A nanobody against a plasmid maintenance system killer protein

The starting design was a 117-residue nanobody (VHH), modelled against the plasmid maintenance system killer protein from Pseudomonadota. It sat across the target's N-terminal segment and the neighbouring strands and helices, touching them with its binding loops (CDR1, CDR2 and CDR3) and part of its framework.

Target sequence: MIISFRHAGLQAFFETGSKARIRPDHAARLRRILGVLDGASSIEQVRIPGYDLHKLGGNLAEFWSVKVNGNWRVIFRFDAGEVELVDYLDYH

Starting nanobody: QLQLVESGGGLVQAGGSMRLSCAASGSISSDTMGWHRQAPGKQRELVAAIFSRSAKYDDSVKGRFTISRDNTKNTVYLQMNSLKVEDTAVYYCARYVYSPLSYKKYWGQGTQVTVSS

Predicted starting complex, target first:
């Protein structure tokens, strides 16, 4: 289950459906990604074709990444069914 | 240093109700707070979490348990209704503190809940 966000605009989109602080053309994809994350009890449930799920390194070594569109990613920490610090960024 | 103290546990018959409290030594108004439980021989599992104005529940307790908080008392509650024997566990309060690129999870000492048939 999702229990925290780093990105306030993505949090508002998740909680209310507001697209004000996300790219509107990502909304359908983000809704699907967030639904999968909120329902996940293991990381393997996020390994979906087209998501390009992979673990990050360096300062983000505890974070996972899934593909939104182009260079845009959703990143998050995952531990024991907890999805934390969900962020949404242009990964370039 | 932040401290978390759980209370309200004990023995209760199946179908009964119980309310757990978690008093924090500092402000929790902006934090994610959670309740975990650990049954004998099992791993600690998240039961419920509250963040912003939203609450989340594990499917096993949804509709039976309610997490809430009182920011004026820096206290988080878990109202447990329709208790089952499988709810027997030590219940831990958790506070999630985040900094850039990291987080820290703080735990209370735990309170025992025993549900008898």
């Amino acid at each position: 289950m999702i229990i925290s966000f780093r990105h306030a605009g993505l949090q508002a989109f998740f909680e209310t459906g507001s697209k004000a602080r996300i790219r509107p053309d990502h909304a359908a994809r983000l809704r699907r990604i967030l639904g999968v994350l909120d329902g996940a009890s293991s990381i393997e449930q996020v390994r979906i074709p087209g998501y390009d799920l992979h673990k990050l390194g360096g300062n983000l070594a505890e974070f996972w990444s899934v593909k939104v569109n182009g260079n845009w990613r959703v990143i998050f920490r995952f531990d024991a069914g907890e999805v934390e610090l969900v962020d949404y960024l242009d990964y370039h | 240093q932040l401290q978390l103290v759980e209370s309200g546990g004990g023995l209760v018959q199946a179908g009964g109700s119980m309310r757990l409290s978690c008093a924090a030594s500092g402000s929790i108004s902006s934090d994610t707070m959670g309740w975990h439980r650990q049954a004998p021989g099992k791993q600690r599992e998240l039961v419920a979490a509250i963040f912003s104005r939203s609450a989340k529940y594990d499917d096993s307790v949804k509709g039976r348990f309610t997490i809430s908080r009182d920011n004026t008392k820096n206290t988080v509650y878990l109202q447990m209704n329709s208790l089952k024997v499988e709810d027997t566990a030590v219940y831990y309060c958790a506070r999630y503190v985040y900094s850039p690129l990291s987080y820290k999870k703080y735990w209370g000492q735990g309170t025992q809940v025993t549900v008898s048939s």

Residues are numbered sequentially along each chain, without an antibody numbering scheme. The nanobody's Thr32, Ala49, Phe51 and Tyr96 gathered around the target's Ile3, and its framework residues His36 and Leu46 met the target's Glu82. CDR2 reached the target's Phe14 and Asp38, while CDR3 lay against the stretch from Arg77 to Leu85.

Every structure and binding outcome here came from prediction, and none was measured. Each round mutated the parent sequence, meaning the best design up to that point, and was judged against it.

Round 1 changed tyrosine 96 to arginine and tyrosine 98 to phenylalanine, both in CDR3. Tyr96 had rested against the target's Ile3 and hydrogen-bonded to Glu82, while Tyr98 had hydrogen-bonded to the target's Ser4 and Glu84. The pair was predicted to impair binding severely, and the variant could not be placed reliably on the target. One mutation removed an aromatic ring and the other a hydroxyl, but their effects could not be separated.

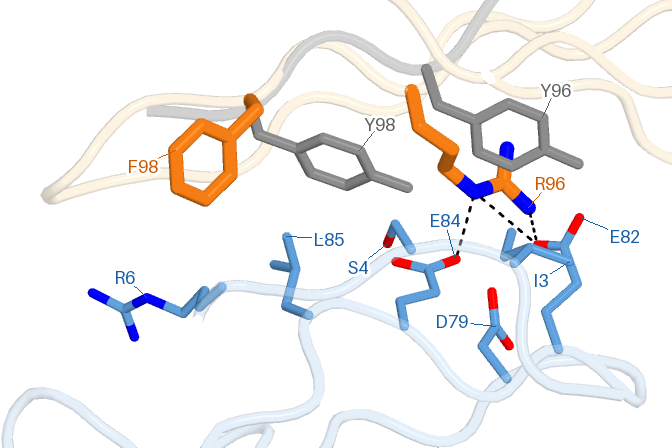
Tyrosine 96 to arginine and tyrosine 98 to phenylalanine, with old side chains gray, new ones orange, and target residues including Ile3, Ser4, Glu82 and Glu84 blue. In every panel, a dashed line is a polar contact in that particular model; the description keeps to bonds found in a majority of the models.

In round 2, the mutation was phenylalanine 51 to valine in CDR2, where the ring had lain against the target's Ile2, Ile3 and Phe5. Predicted binding stayed about the same, and the parent sequence was kept. Valine touched only Ile3, and the nanobody's Thr32 and Ala49 lost their hold on that residue. New contacts elsewhere, including a hydrogen bond from its Lys56 to the backbone of target Ile2, may have compensated.

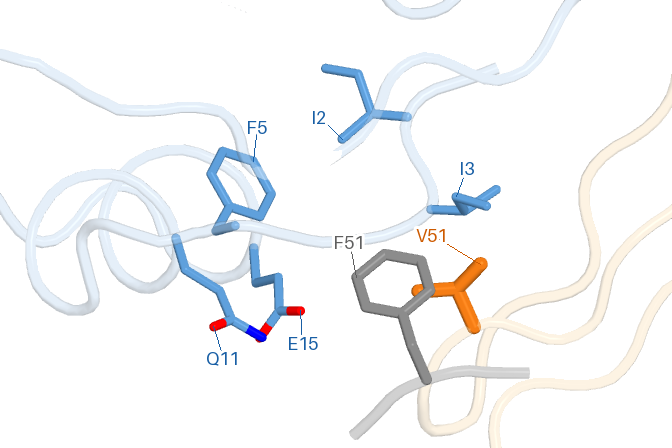
Phenylalanine 51 to valine, near target Ile2, Ile3 and Phe5.

Round 3 changed tyrosine 96 to arginine alone, replacing the ring that met the target's Ile3 and Glu82. This was predicted to impair binding greatly, and no dependable model of the complex emerged. The mutation was therefore sufficient for a loss like that in round 1. Although arginine can pair with glutamate, it probably could not replace a flat ring that also covered a hydrophobic neighbour.

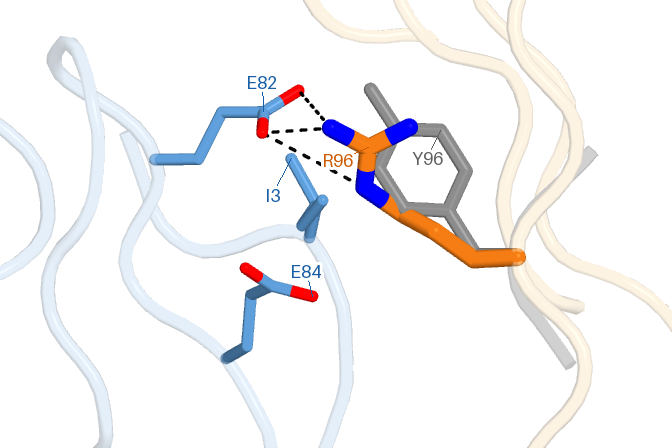
Tyrosine 96 to arginine, with target Ile3, Glu82 and Glu84.

Round 4 took threonine 32 to leucine in CDR1. The threonine had touched the target's Ile3 and hydrogen-bonded to its backbone. Binding was predicted to be much impaired, with the nanobody's position left uncertain. Leucine is larger and has no hydroxyl, so it may have crowded the target's main chain while giving up the bond.

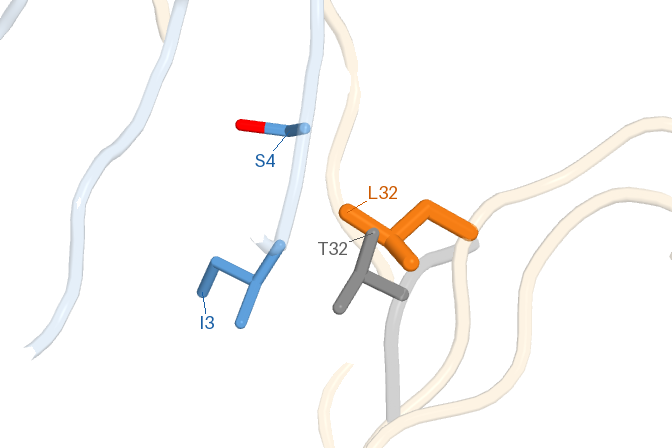
Threonine 32 to leucine, beside target Ile3 and Ser4.

Round 5 changed tyrosine 57 to leucine, at a CDR2 position that only grazed the target's Met1. The mutation was predicted to improve binding and entered the parent sequence. Leucine made equally little contact with Met1, so the interface offered no explanation for the gain.

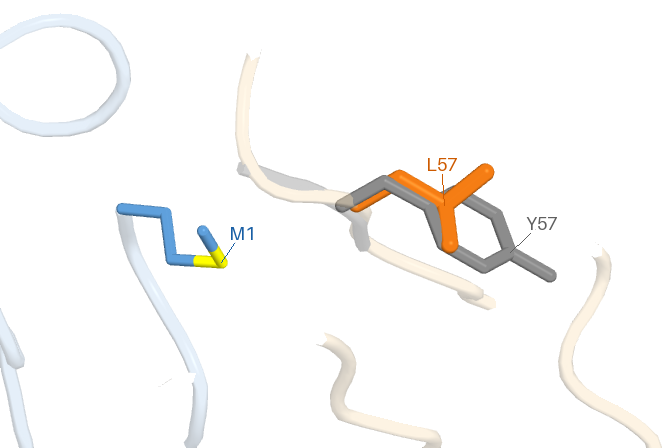
Tyrosine 57 to leucine, beside target Met1.

In round 6, serine 52 to glutamine altered a CDR2 residue that hydrogen-bonded to Gln11 and Glu15 on a target helix. The change was predicted to impair binding, and serine stayed. There was no trustworthy structure to inspect, but glutamine may have been too long to place its polar group where the short serine had held its hydroxyl.

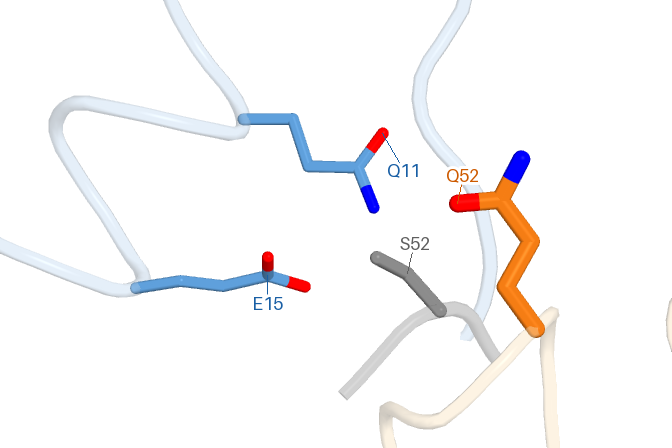
Serine 52 to glutamine, with target Gln11 and Glu15.

Round 7 combined tyrosine 96 to glycine with tyrosine 98 to phenylalanine. The first tyrosine had contacted the target's Ile3 and Glu82, and the second its Ser4, Glu84 and Leu85. A large impairment of binding was predicted, without a reliable arrangement of the two proteins. Glycine presumably left a gap, and phenylalanine could not make the hydroxyl's hydrogen bonds, but the share due to each remained unknown.

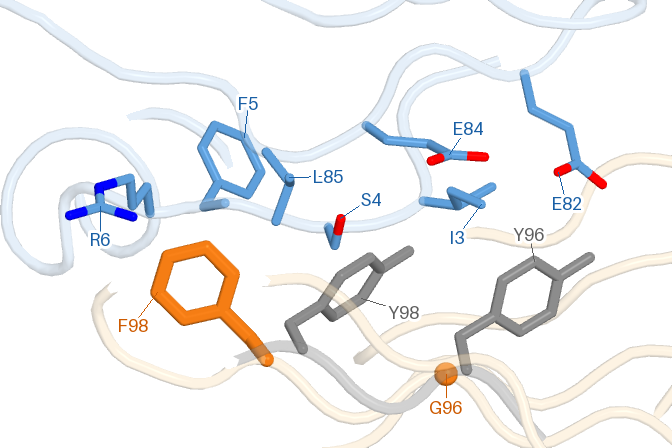
Tyrosine 96 to glycine and tyrosine 98 to phenylalanine, among target Ile3, Ser4, Glu82, Glu84 and Leu85.

Round 8 changed lysine 56 to arginine in CDR2. In the parent sequence, the lysine lay against the target's Met1 and formed a salt bridge with Asp38. Arginine was predicted to improve binding and was carried forward. It kept those interactions, touched the target's Phe14 and hydrogen-bonded to the backbone of Ile2. Its broad guanidinium group, rich in hydrogen-bond donors, probably let it engage the acid and the main chain together.

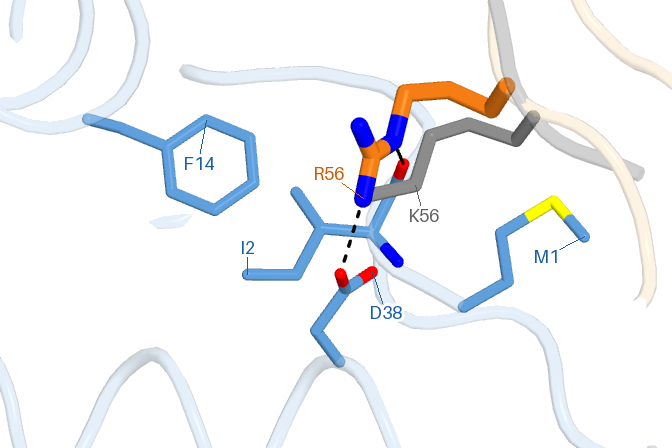
Lysine 56 to arginine, with target Met1, Ile2, Phe14 and Asp38.

The mutation in round 9 was serine 54 to glutamine, at a CDR2 residue that touched and hydrogen-bonded to the target's Glu15. It was predicted to impair binding and was dropped. Glutamine still touched Glu15 but made no hydrogen bond, and the nanobody's Leu46 lost contact with the target's Glu82. As at position 52, a short hydroxyl side chain seemed better matched to this helix.

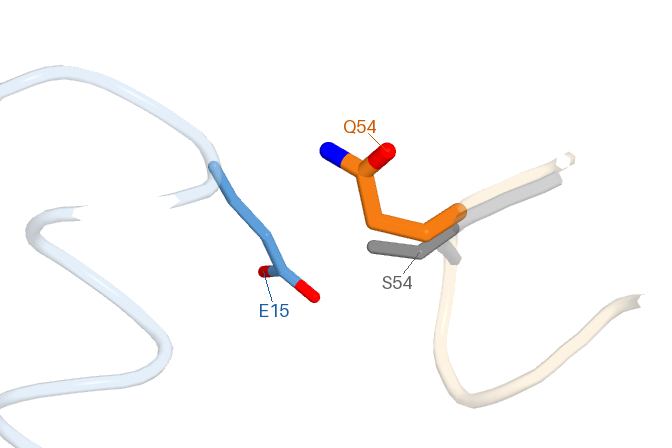
Serine 54 to glutamine, beside target Glu15.

Round 10 changed tyrosine 103 to arginine in CDR3, where the ring had leaned on the target's Phe63, Arg77 and Leu85. Predicted binding was essentially unchanged, so the parent sequence stood. Arginine formed salt bridges with the target's Asp79 and Glu84, but it gave up Phe63 and Leu85 and brought a positive charge against Arg77. These gains and costs may have cancelled.

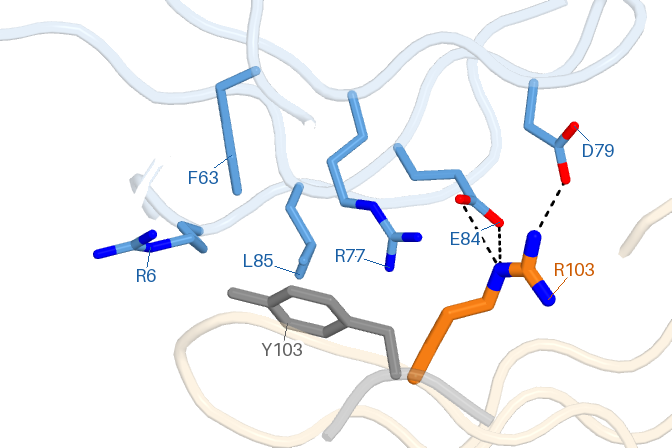
Tyrosine 103 to arginine, among target Phe63, Arg77, Asp79, Glu84 and Leu85.

In round 11, threonine 32 to glutamine replaced the CDR1 side chain bonded to the backbone of target Ile3. The prediction was for sharply impaired binding, and the complex could not be modelled with confidence. Since glutamine can form hydrogen bonds, polarity alone appeared insufficient here, and length probably mattered too.

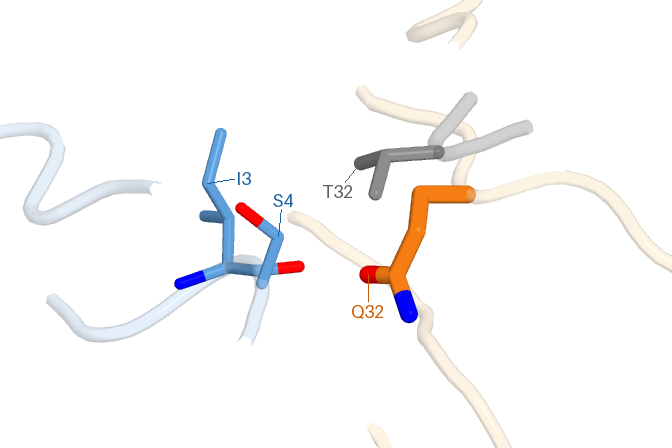
Threonine 32 to glutamine, with target Ile3 and Ser4.

Round 12 changed threonine 32 to phenylalanine, at the same contact with the target's Ile3. This too was predicted to impair binding severely and gave no credible placement. Aliphatic, polar and aromatic replacements had now fared alike. All were larger than threonine, which suggested a tight space beside the target's backbone.

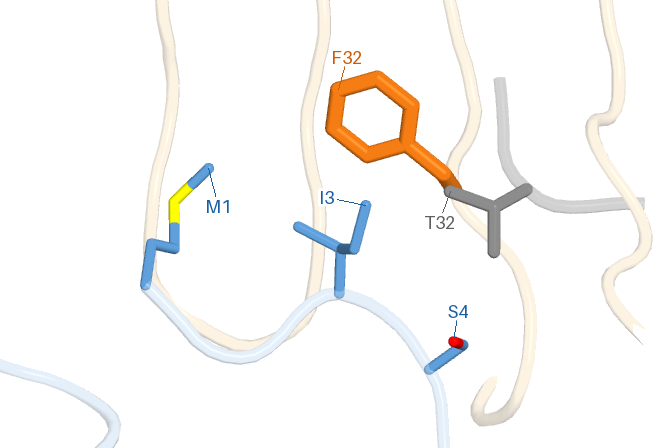
Threonine 32 to phenylalanine, near target Met1, Ile3 and Ser4.

Round 13 took arginine 56 to tyrosine. The arginine had engaged the target's Met1, Phe14 and Asp38, along with the backbone of Ile2. Tyrosine was predicted to impair binding heavily, leaving its own contacts uncertain, and arginine was retained. A neutral ring cannot form the salt bridge to Asp38 that both lysine and arginine had made, a likely cause of the loss.

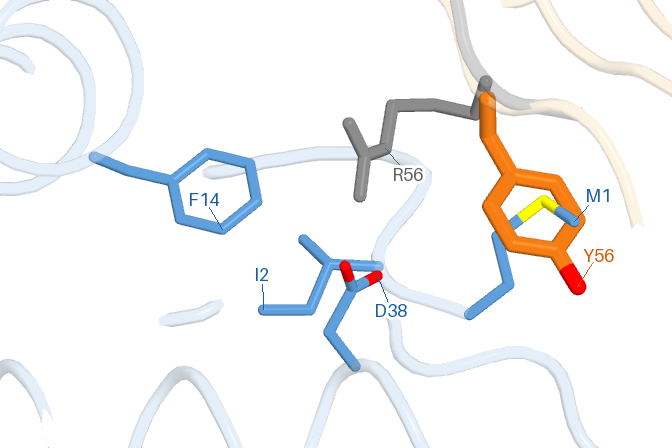
Arginine 56 to tyrosine, laid onto the earlier design's pose, with target Met1, Ile2, Phe14 and Asp38.

Round 14 changed leucine 57 to phenylalanine, at the glancing contact with the target's Met1. It had little effect on predicted binding, and leucine remained. The ring also just brushed Met1, while the nanobody's Phe51 lost contact with the target's Ser4. Tolerance of phenylalanine argued against ring size as the drawback of the original tyrosine.

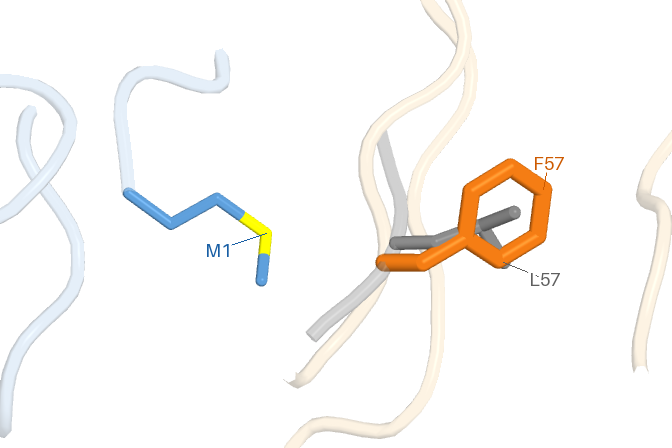
Leucine 57 to phenylalanine, beside target Met1.

Round 15 paired leucine 101 to tyrosine with tyrosine 103 to arginine in CDR3. Leu101 had made no consistent contact, whereas Tyr103 had touched the target's Phe63, Arg77 and Leu85. Together the mutations were predicted to improve binding, and both joined the parent sequence. Tyr101 settled against the target's Arg6, Leu60 and Phe63, and Arg103 again bridged to Asp79 and Glu84 beside Arg77. Because Arg103 alone had been neutral in the same parent sequence, the gain probably depended on the new surface covered by Tyr101, either independently or in cooperation with the arginine.

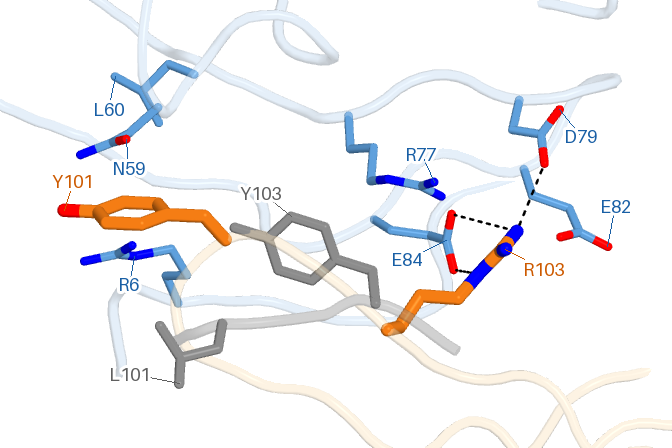
Leucine 101 to tyrosine and tyrosine 103 to arginine, among target Arg6, Leu60, Arg77, Asp79 and Glu84.

In round 16, tyrosine 96 to proline altered the CDR3 contact with the target's Ile3 and Glu82. Predicted binding was badly impaired, and no reliable complex was obtained. Like arginine and glycine, proline lacks the combination of aromatic ring and hydroxyl that seemed to suit this site, and it may also have distorted the backbone at the base of the loop.

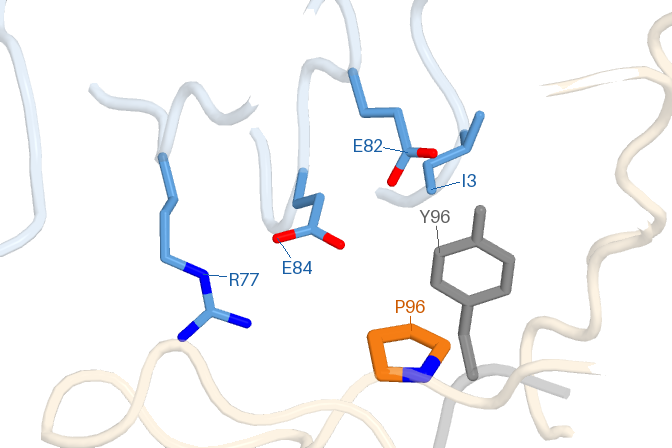
Tyrosine 96 to proline, with target Ile3, Arg77, Glu82 and Glu84.

Round 17 changed leucine 57 to methionine, where leucine had skimmed the target's Met1. The mutation was predicted neither to improve nor to impair binding appreciably and was not kept. Methionine had the same faint contact, consistent with a peripheral position that accepted several nonpolar side chains.

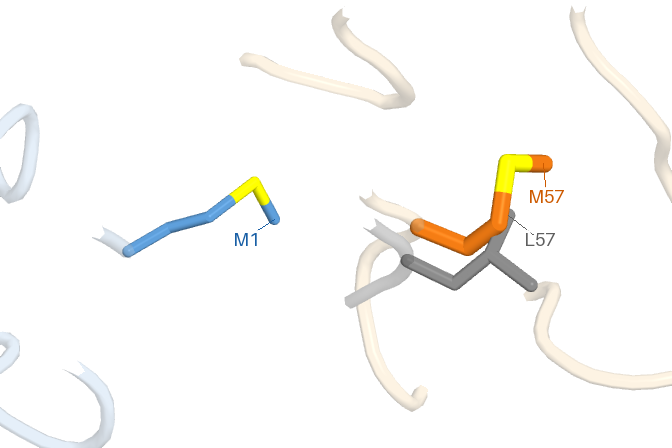
Leucine 57 to methionine, beside target Met1.

Round 18 changed proline 100 to glycine in CDR3. The proline's backbone had hydrogen-bonded to the target's Arg6. Glycine was predicted to improve binding and became part of the parent sequence. The backbone bond persisted, and the new contacts arose nearby: the nanobody's Tyr101 reached the target's Ile75 and hydrogen-bonded to Asp87, while its Tyr96 came against the target's Glu84. Releasing proline's constraint on the backbone plausibly let the loop seat these tyrosines more closely.

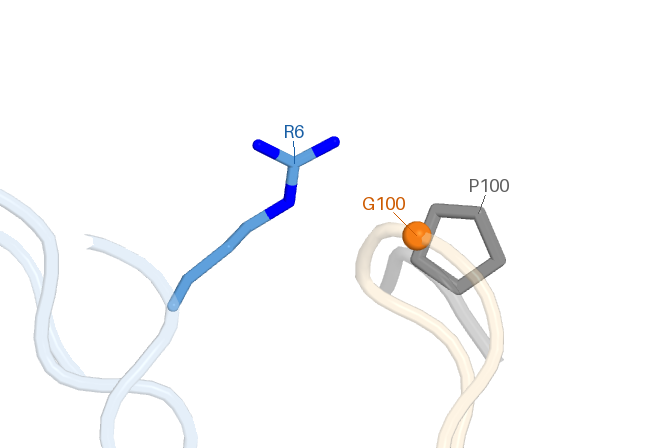
Proline 100 to glycine, beside target Arg6.

Round 19 took arginine 53 to threonine in CDR2, where the arginine had rested on the target's Glu15. Predicted binding held about level, and the parent sequence was unchanged. Threonine scarcely reached Glu15, suggesting that the arginine's contact had contributed little despite the opposite charges.

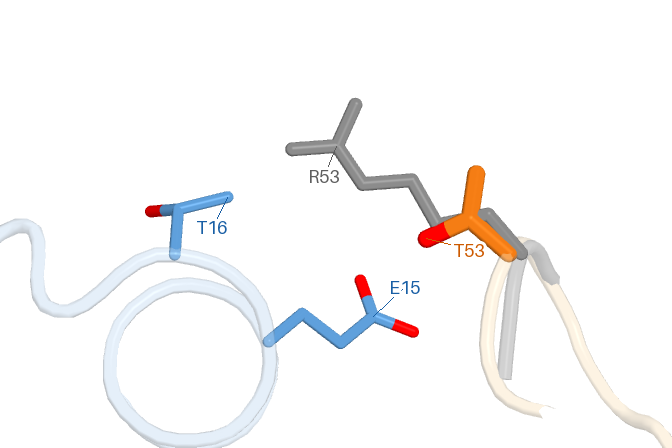
Arginine 53 to threonine, with target Glu15 and Thr16.

The best design overall was the variant from round 18, which differed from the start by Arg56, Leu57, Gly100, Tyr101 and Arg103. Its interface was modelled with confidence, and it was predicted to bind far better than the starting design.

Final nanobody: QLQLVESGGGLVQAGGSMRLSCAASGSISSDTMGWHRQAPGKQRELVAAIFSRSARLDDSVKGRFTISRDNTKNTVYLQMNSLKVEDTAVYYCARYVYSGYSRKKYWGQGTQVTVSS

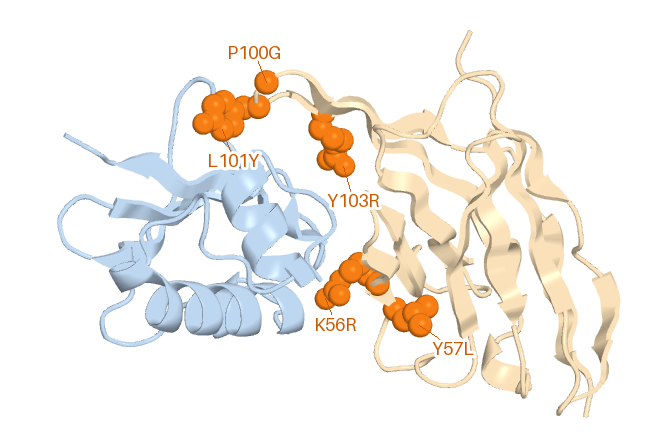
The final complex, with the target pale blue, the nanobody pale orange and the side chains that differ from the start as orange spheres.

The predictions favored a binder that fitted closely around the target's N-terminal segment. That meant a small threonine at nanobody position 32 bonded to the backbone of target Ile3, a tyrosine at 96 spanning target Ile3 and Glu82, and a positive side chain at 56, preferably arginine, paired with target Asp38. Short serines at 52 and 54 suited the target's Gln11 and Glu15. In CDR3, the favored combination was glycine at 100, tyrosine at 101 against the target's Leu60, Phe63 and Ile75, and arginine at 103 near its Asp79 and Glu84, although that arginine brought no gain alone. The nanobody's Tyr98 bonded to target Ser4 and Glu84, but its importance was never tested separately.

Nanobody positions 51 and 53 each tolerated a smaller residue, and 57 accepted phenylalanine or methionine in place of leucine, which was preferred to tyrosine. The changes to avoid, by these predictions, were larger side chains at 32, glutamine at 52 or 54, a neutral ring at 56 and loss of the tyrosine at 96.